Antibody Fv designs against a RelE family toxin

The target was a type II toxin-antitoxin system RelE family toxin from Ferroplasma acidiphilum.

Target sequence: MTFEIVLTNEAENFIKKCDKDIRNRILKSIRRLEDDPEIEKPLTSILTGLWSLRIVDYRAIYQIKNNKLTVVVIKIGHRKNVY

Starting Fv, numbered sequentially along each chain: VH: EVQLQESGPSLVKPSQTLSLTCSVTGDSITSHFWSWIRKFPGNKLEYMGYINPLGETYYHPSLKSRISITRDTSKNQYYLQLNSVTTEDTATYYCARTGSSYWGQGTSVTVSS VL: DIVLTQSPATLSVTPGDSVSLSCRASQSVSFNLHWYQQKSHESPRLLIKYATLLDSGIPSRFSGSGSGTDFTLSINSVETEDFGMYFCQQSHYWPRTFGGGTKLEIK

In silico complex, binder last:
């Protein structure tokens, strides 16, 4: 079952600032969520309901909306400070 | 191998209903988003609507009052119905797996008296 | 509806030339801009997804760039099989919309 990807303005702005190779790696990783939004484990505690996609030194925080078959990529950042 | 094939009439009279079938092989229609897209004379493409894996439909606002997209999962087919057609509905109609290179060959439909 | 404006409408080139095709959106569509090719008597083929990602099996002479409102499809060293129509398509807002197309033709 496939999903559509939606990026927030915050996530878009982060990707725009990346150089070409990092940007393409991020977009390619995000595209995998179309077919497997549960490829990672969900976050817990105060972040319950969110997911984290690992992209080398970066993380994408996202939400799965099963009733709309949509993945919302909320923000992207370096793994040390994205949370 | 995923393949899509449109079928239906090539000529429809104004005010009648245009009905088209998309037959899908090599993939399950409950696994993806499936679209109807039309190409007008002059090479203008219009995204008419789609049906998602849950059977929910989304229609172009300009067509919402007269379009219906349905499916039959046992036949692995989905359908376009366009009511009250006019000559402005003359186009080549495509079925497609949304966001992919998997499109039918297209079927030319002329609306004429 | 999001209007996608493609320019030029027609581009006449000799095989071996390098070209760029423009697509401008009436408002930001983020990276949700895709490029399709349609040759005569064929169905559209996806070239680029999410503005920059080359689809599987597409030759590396094709590349995409841009985000937001301004997008470019580039073809490095056009080959004879590349002539045809090129459409951009956005999926950020409903309804999904196509650009008016650019015809790439032999000079």
């Amino acid at each position: 079952m496939t999903f559509e990807i939606v990026l927030t303005n915050e996530a878009e702005n982060f990707i725009k600032k990346c150089d070409k190779d990092i940007r393409n790696r991020i977009l390619k990783s995000i595209r995998r969520l179309e077919d497997d939004p549960e490829i990672e484990k969900p976050l817990t505690s105060i972040l319950t309901g969110l997911w984290s996609l690992r992209i080398v030194d970066y993380r994408a925080i996202y939400q799965i909306k099963n009733n709309k078959l949509t993945v919302v990529v909320i923000k992207i950042g370096h793994r040390k400070n994205v949370y | 191998e995923v393949q899509l094939q449109e079928s239906g009439p090539s000529l429809v009279k104004p005010s009648q209903t245009l009905s088209l079938t998309c037959s899908v092989t090599g993939d399950s229609i409950t696994s993806h988003f499936w679209s109807w897209i039309r190409k007008f004379p002059g090479n203008k493409l219009e995204y008419m609507g789609y049906i998602n894996p849950l059977g929910e439909t989304y229609y172009h606002p300009s067509l919402k009052s007269r379009i219906s997209i349905t499916r039959d999962t046992s036949k692995n087919q989905y359908y376009l119905q366009l009511n009250s057609v006019t000559t402005e509905d003359t186009a080549t109609y495509y079925c497609a797996r949304t966001g992919s290179s998997y499109w039918g060959q297209g079927t030319s439909v002329t609306v004429s008296s | 509806d999001i209007v996608l404006t493609q320019s030029p409408a027609t581009l006449s080139v000799t095989p071996g030339d390098s070209v760029s095709l423009s697509c401008r959106a009436s408002q930001s569509v983020s990276f949700n801009l895709h490029w399709y090719q349609q040759k005569s008597h064929e169905s559209p083929r996806l070239l680029i997804k999410y503005a920059t990602l080359l689809d599987s099996g597409i030759p590396s002479r094709f590349s995409g760039s841009g985000s937001g409102t301004d997008f470019t499809l580039s073809i490095n060293s056009v080959e004879t099989e590349d002539f045809g129509m090129y459409f951009c398509q956005q999926s950020h807002y409903w309804p999904r919309t196509f650009g008016g197309g650019t015809k790439l033709e032999i000079k």

All structures and binding effects here came from computation, not from measurement.

The first mutant carried light-chain K49R. Lys49, a framework residue, formed a salt bridge with target Glu34 and lay against the like-charged target Arg31. The calculation disfavored the edit. No reliable binding pose emerged, so any reason is tentative, but a bulkier cation may have been harder to fit beside Arg31.

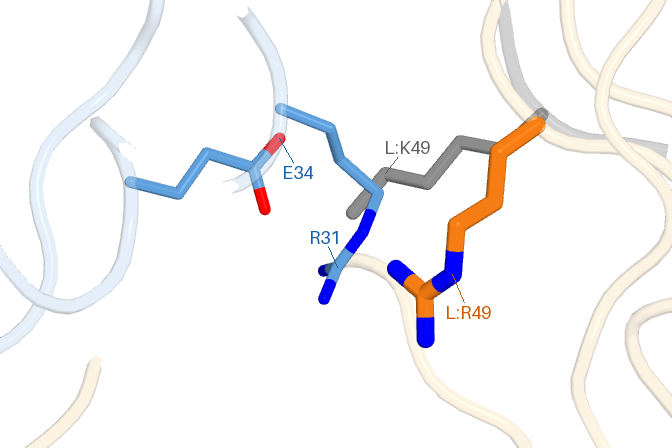
Light-chain K49R is shown with target Arg31 and Glu34, with the old side chain gray, the new one orange and target residues blue. Here and below, any dashes link polar atoms that lie close in one sampled model; a bond that most other predictions lack is treated as absent in the text.

Light-chain S30F replaced a CDR-L1 serine that rested against target Glu12. This mutant was disfavored relative to the starting design. Its placement on the target was uncertain, leaving open whether the ring simply lacked room.

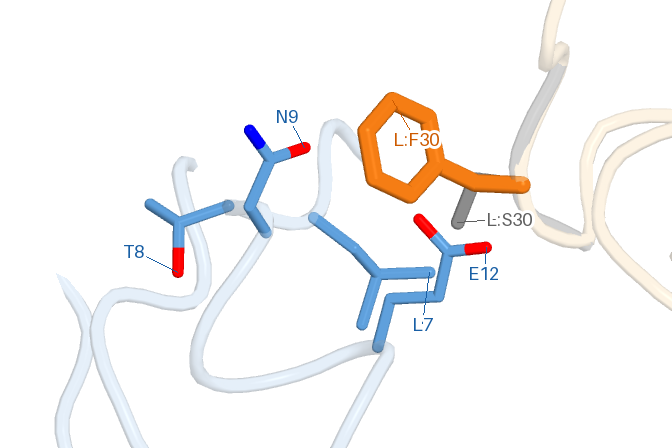
Light-chain S30F, laid onto the earlier design's pose, is shown with target Leu7, Thr8, Asn9 and Glu12.

Light-chain S30N put a polar amide in place of the same serine next to target Glu12. The calculation disfavored it, again without settling on a pose. Since both an aromatic and a polar replacement fared worse, the position may need a small side chain.

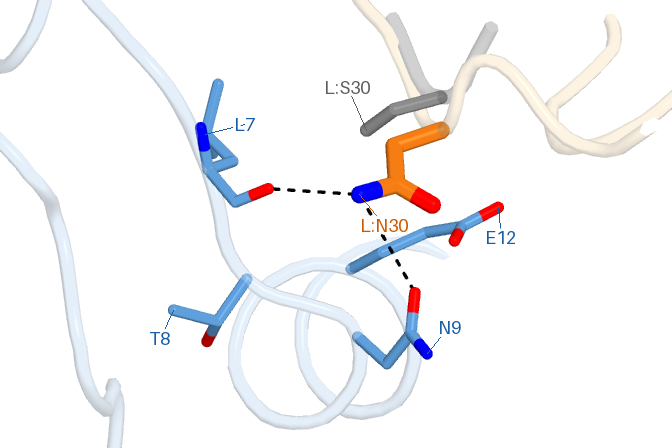
Light-chain S30N is shown with target Leu7, Thr8, Asn9 and Glu12.

In CDR-L2, light-chain T52V removed the hydroxyl from a threonine that hydrogen-bonded to target Asn24. The edit was favored by the calculation, and the mutant became the best design so far. Val52 only grazed target Arg23, Asn24 and Leu27, but light-chain Phe31 now reached target Leu7, and light-chain Asn32 hydrogen-bonded to the backbone of target Ile5. Giving up the bond to Asn24 may have let the light chain settle better against the target's strand.

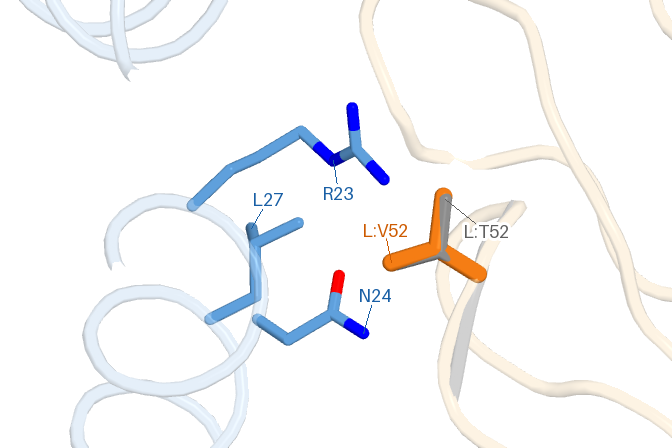
Light-chain T52V is shown with target Arg23, Asn24 and Leu27.

With Val52 in place, light-chain S28F enlarged a CDR-L1 serine that had hardly reached target Glu12. The calculation favored this mutant, and Phe28 was carried forward. The ring lay against target Thr8, Asn9 and Glu12, probably covering surface that serine was too short to use. Light-chain Ser30 gained packing and a backbone hydrogen bond at target Leu7, while light-chain Phe31 lost its contact there. Light-chain Val52 also closed up against target Arg23.

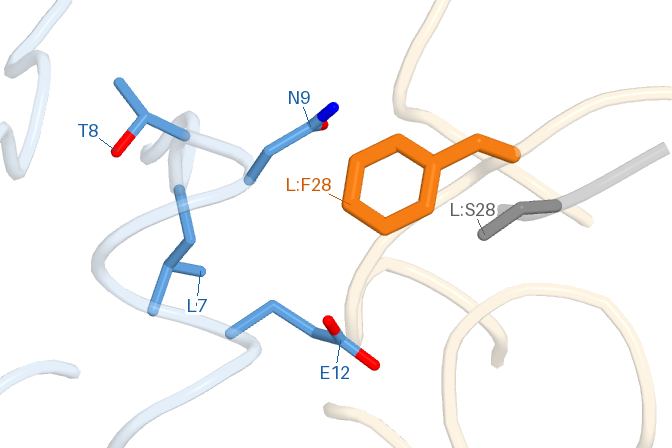
Light-chain S28F is shown with target Leu7, Thr8, Asn9 and Glu12.

Heavy-chain Y58D changed a CDR-H2 tyrosine that had no consistent contact with the target. It was strongly disfavored against the best design so far. Asp58 made no consistent contact either, so the interface did not explain the result. The tyrosine may have supported the antibody's own structure.

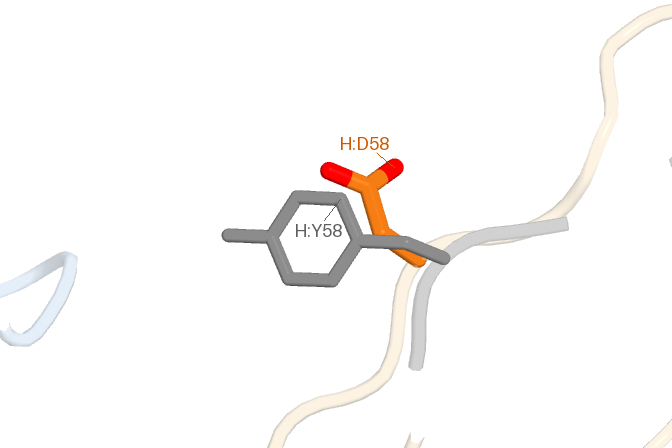
Heavy-chain Y58D is shown, with no target residue close enough to be drawn.

Light-chain H92F replaced a CDR-L3 histidine that only brushed target Val6 and Leu7. Favored by the calculation, this mutant took over as the best design so far. Phe92 packed against Val6, whose nonpolar side chain likely suited a phenyl ring better than a polar imidazole. Contacts also appeared between heavy-chain Phe33 and target Phe3, and between heavy-chain Tyr50 and target Glu4. Light-chain Asn32 added a hydrogen bond to the backbone of target Leu7.

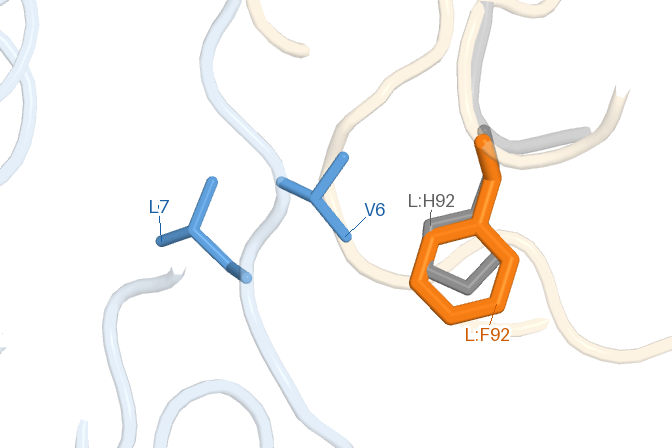
Light-chain H92F is shown with target Val6 and Leu7.

Heavy-chain E56S shortened and neutralized a CDR-H2 glutamate that sat at the fringe of target Asn67 and Lys68. The calculation favored the edit, and it joined the best design so far. Ser56 had no persistent target contact, so the contacts gave no clear reason. The glutamate had formed no salt bridge with Lys68, and its charge may have been a burden at the interface edge.

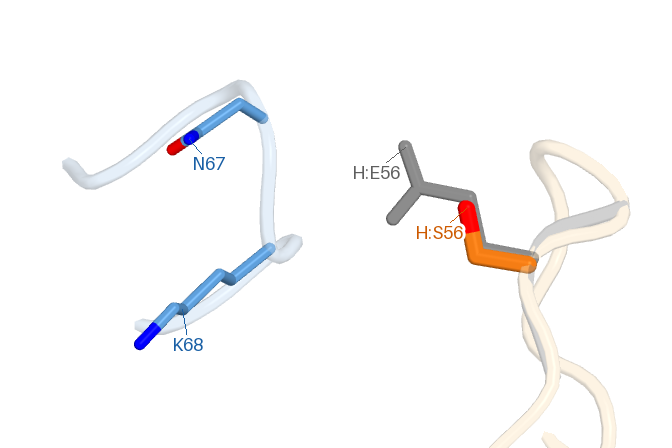
Heavy-chain E56S is shown with target Asn67 and Lys68.

In CDR-H1, heavy-chain F33L replaced the ring that lay against target Phe3, Glu4 and Leu69. This mutant was strongly disfavored. Leu33 kept only the contact with Glu4, and a new hydrogen bond from heavy-chain His32 to target Thr2 evidently did not compensate. Leucine was probably too small to span the patch.

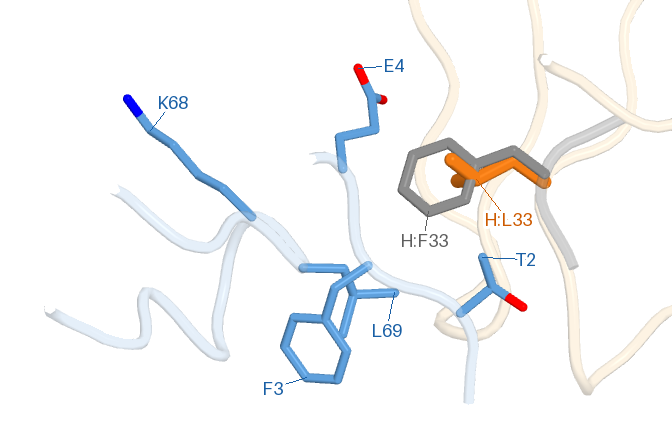
Heavy-chain F33L is shown with target Thr2, Phe3, Glu4, Lys68 and Leu69.

Light-chain R96K exchanged cations at a CDR-L3 position that formed a salt bridge with target Glu4. The calculation was essentially indifferent, and Arg96 was retained. Lys96 preserved the bridge, suggesting that either cation could serve. Heavy-chain Tyr50 lost its hydrogen bond and packing with Glu4 at no evident cost. That packing also vanished in both heavy-chain and light-chain mutants, so its loss alone explained little.

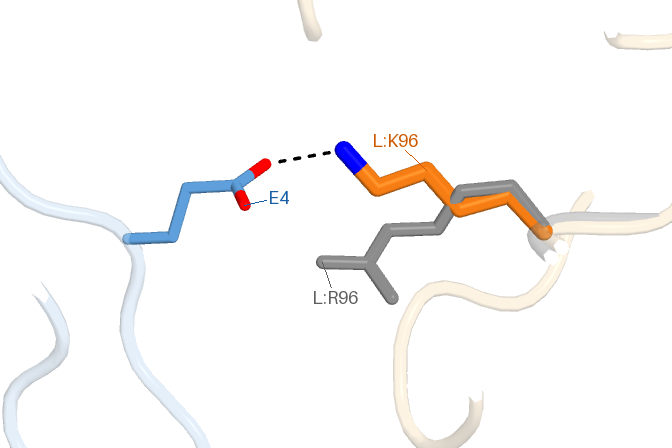
Light-chain R96K is shown with target Glu4.

Heavy-chain F33T put a small, polar side chain in place of the ring touching target Phe3, Glu4 and Leu69. The calculation disfavored it by a wide margin. Thr33 lost those contacts and only skimmed target Thr2, while light-chain Tyr50 came away from target Leu7. Together with the leucine mutant, this pointed to a need for a broad aromatic surface.

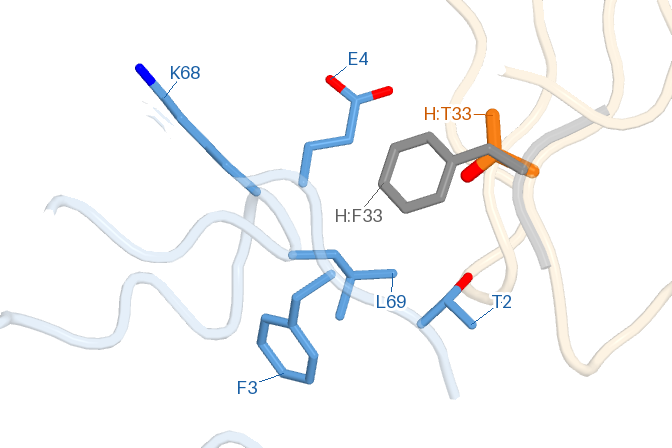
Heavy-chain F33T is shown with target Thr2, Phe3, Glu4, Lys68 and Leu69.

Light-chain F31L altered the CDR-L1 phenylalanine nestled against target Glu12, Ile15, Lys16 and Leu27. The edit was disfavored. Leu31 still met Glu12 and Ile15 but no longer reached Lys16 or Leu27. Nearby, light-chain Phe28 lost its packing with target Thr8, and light-chain Ser30 its packing with target Leu7. The smaller residue probably underfilled the site between the helices.

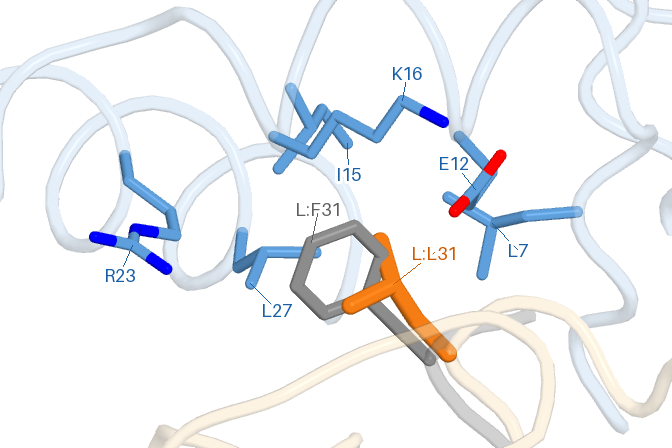
Light-chain F31L is shown with target Leu7, Glu12, Ile15, Lys16, Arg23 and Leu27.

Light-chain L53H replaced a CDR-L2 leucine that ran along target Asn24, Leu27, Lys28 and Arg31. The calculation strongly disfavored this mutant. His53 hydrogen-bonded to Arg31 and still packed against it and Lys28, but lost Asn24 and Leu27. Light-chain Val52 shifted from target Arg23 to Leu27, and light-chain Tyr50 left target Leu7. This helix face apparently suited a nonpolar partner, able to lie against Leu27 and the hydrocarbon stems of the basic residues.

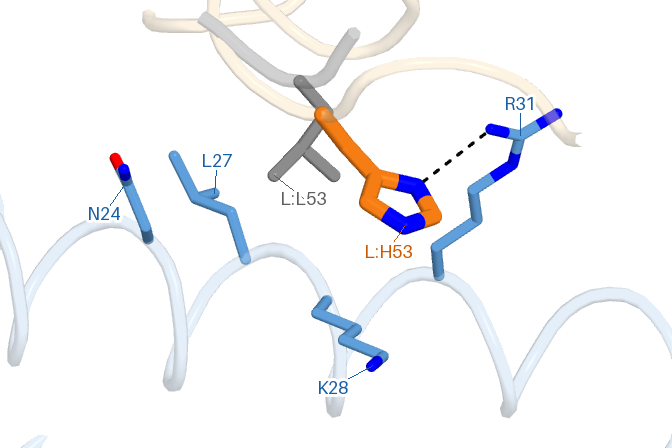
Light-chain L53H is shown with target Asn24, Leu27, Lys28 and Arg31.

Heavy-chain S31W enlarged a CDR-H1 serine whose backbone hydrogen-bonded to target Thr2. It was heavily disfavored by the calculation. Trp31 kept that bonding and added packing against target Met1, so the contacts did not account for the outcome. A bulky indole may have been awkward so close to the target's N-terminus.

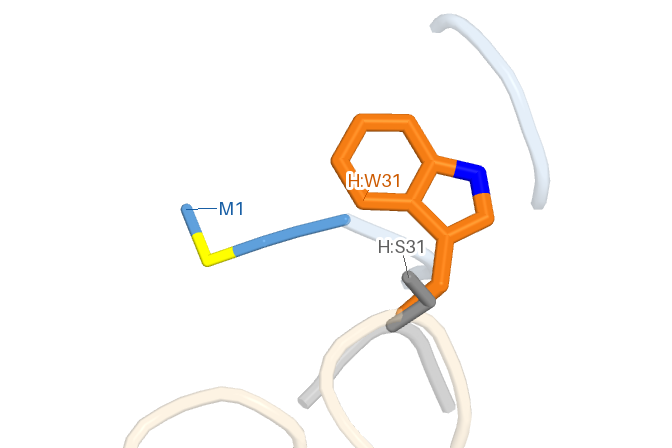
Heavy-chain S31W is shown with target Met1.

Light-chain Y50L removed a CDR-L2 tyrosine that packed against target Ile5, Leu7, Arg31 and Glu34 and hydrogen-bonded to Glu34. The calculation disfavored the edit. Leu50 touched only Arg31, the salt bridge from light-chain Asp55 to that arginine disappeared, and heavy-chain Phe33 lost target Phe3. Tyrosine likely fitted because its ring bridged strand and helix while its hydroxyl met the carboxylate.

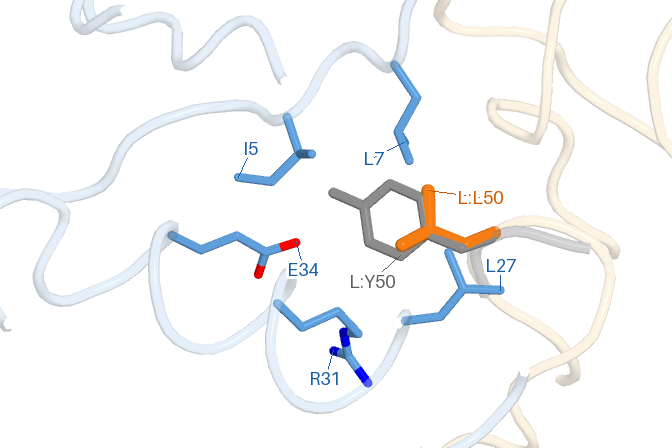
Light-chain Y50L is shown with target Ile5, Leu7, Leu27, Arg31 and Glu34.

Light-chain F31W placed a larger ring where phenylalanine met target Glu12, Ile15, Lys16 and Leu27. This mutant was strongly disfavored. Trp31 kept those partners, added target Leu7 and Arg23, and hydrogen-bonded to the backbone of Glu12. However, light-chain Val52 lost Arg23 and light-chain Leu53 lost target Asn24, suggesting that the indole wedged CDR-L2 away from the helix. With leucine also disfavored, phenylalanine appeared to match the available space.

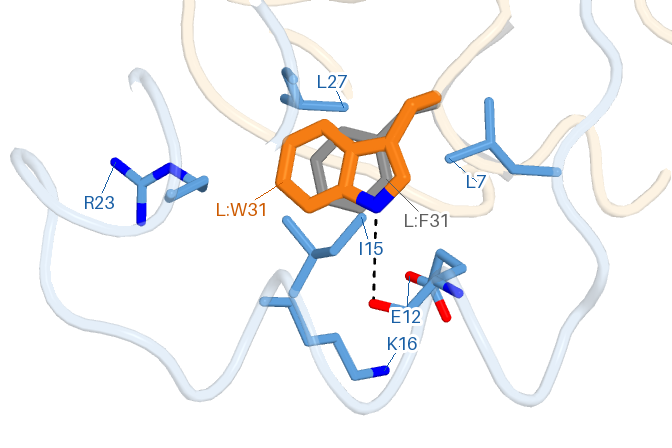
Light-chain F31W is shown with target Leu7, Glu12, Ile15, Lys16, Arg23 and Leu27.

Heavy-chain N52L made a nonpolar residue of the CDR-H2 asparagine lying against target Leu69. The calculation came out strongly against it. Leu52 packed against target Lys68 instead, and heavy-chain Phe33 lost target Phe3. Asparagine may have helped shape the loop around Leu69 in a way leucine could not.

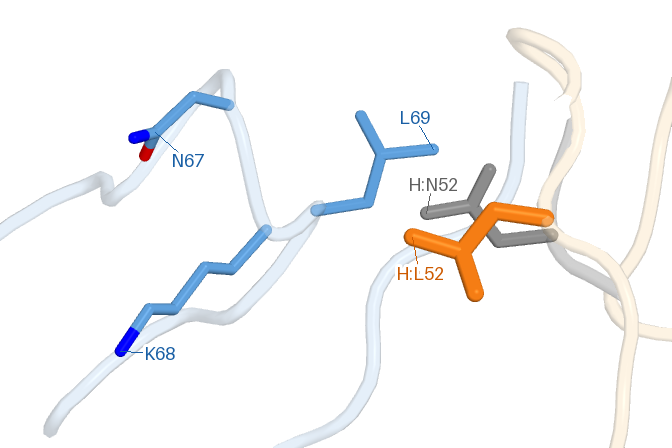
Heavy-chain N52L is shown with target Asn67, Lys68 and Leu69.

The best design overall combined light-chain T52V, S28F and H92F with heavy-chain E56S. The calculation favored it by a large margin over the start, and its interface was predicted with confidence.

Final Fv: VH: EVQLQESGPSLVKPSQTLSLTCSVTGDSITSHFWSWIRKFPGNKLEYMGYINPLGSTYYHPSLKSRISITRDTSKNQYYLQLNSVTTEDTATYYCARTGSSYWGQGTSVTVSS VL: DIVLTQSPATLSVTPGDSVSLSCRASQFVSFNLHWYQQKSHESPRLLIKYAVLLDSGIPSRFSGSGSGTDFTLSINSVETEDFGMYFCQQSFYWPRTFGGGTKLEIK

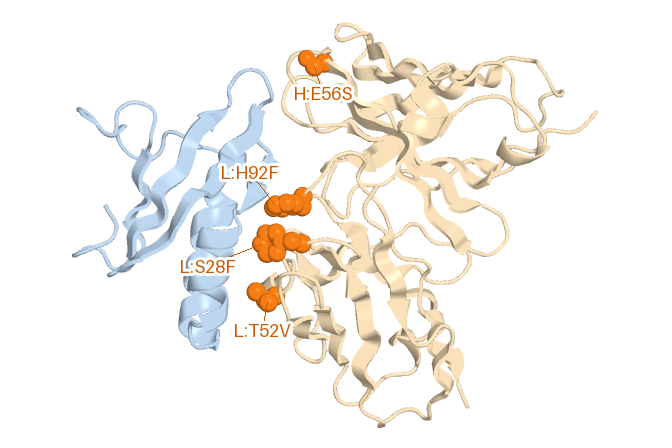
The final complex is shown with the target pale blue, the binder pale orange and the side chains that differ from the start as orange spheres.

Overall, the predictions favored aromatic side chains of matched size along the target's N-terminal strand and neighboring helices. These were heavy-chain Phe33 over target Phe3, Glu4 and Leu69, light-chain Phe31 against target Ile15 and Leu27, and light-chain Tyr50 between target Ile5 and Glu34. Phenylalanine also improved the underused light-chain positions 28 and 92. Around target Leu27, nonpolar light-chain Val52 and Leu53 were preferred to hydrogen-bonding alternatives. Among polar residues, the predictions favored lysine at light-chain 49, either arginine or lysine at light-chain 96 opposite target Glu4, asparagine at heavy-chain 52, and serine at light-chain 30 and heavy-chain 31 and 56.

The predictions argued against shrinking the central aromatics, enlarging light-chain Ser30, putting tryptophan at position 31 of either chain, and placing acidic residues at heavy-chain 56 or 58. Extra contacts at an edited position did not by themselves predict better binding, particularly when neighboring residues lost theirs.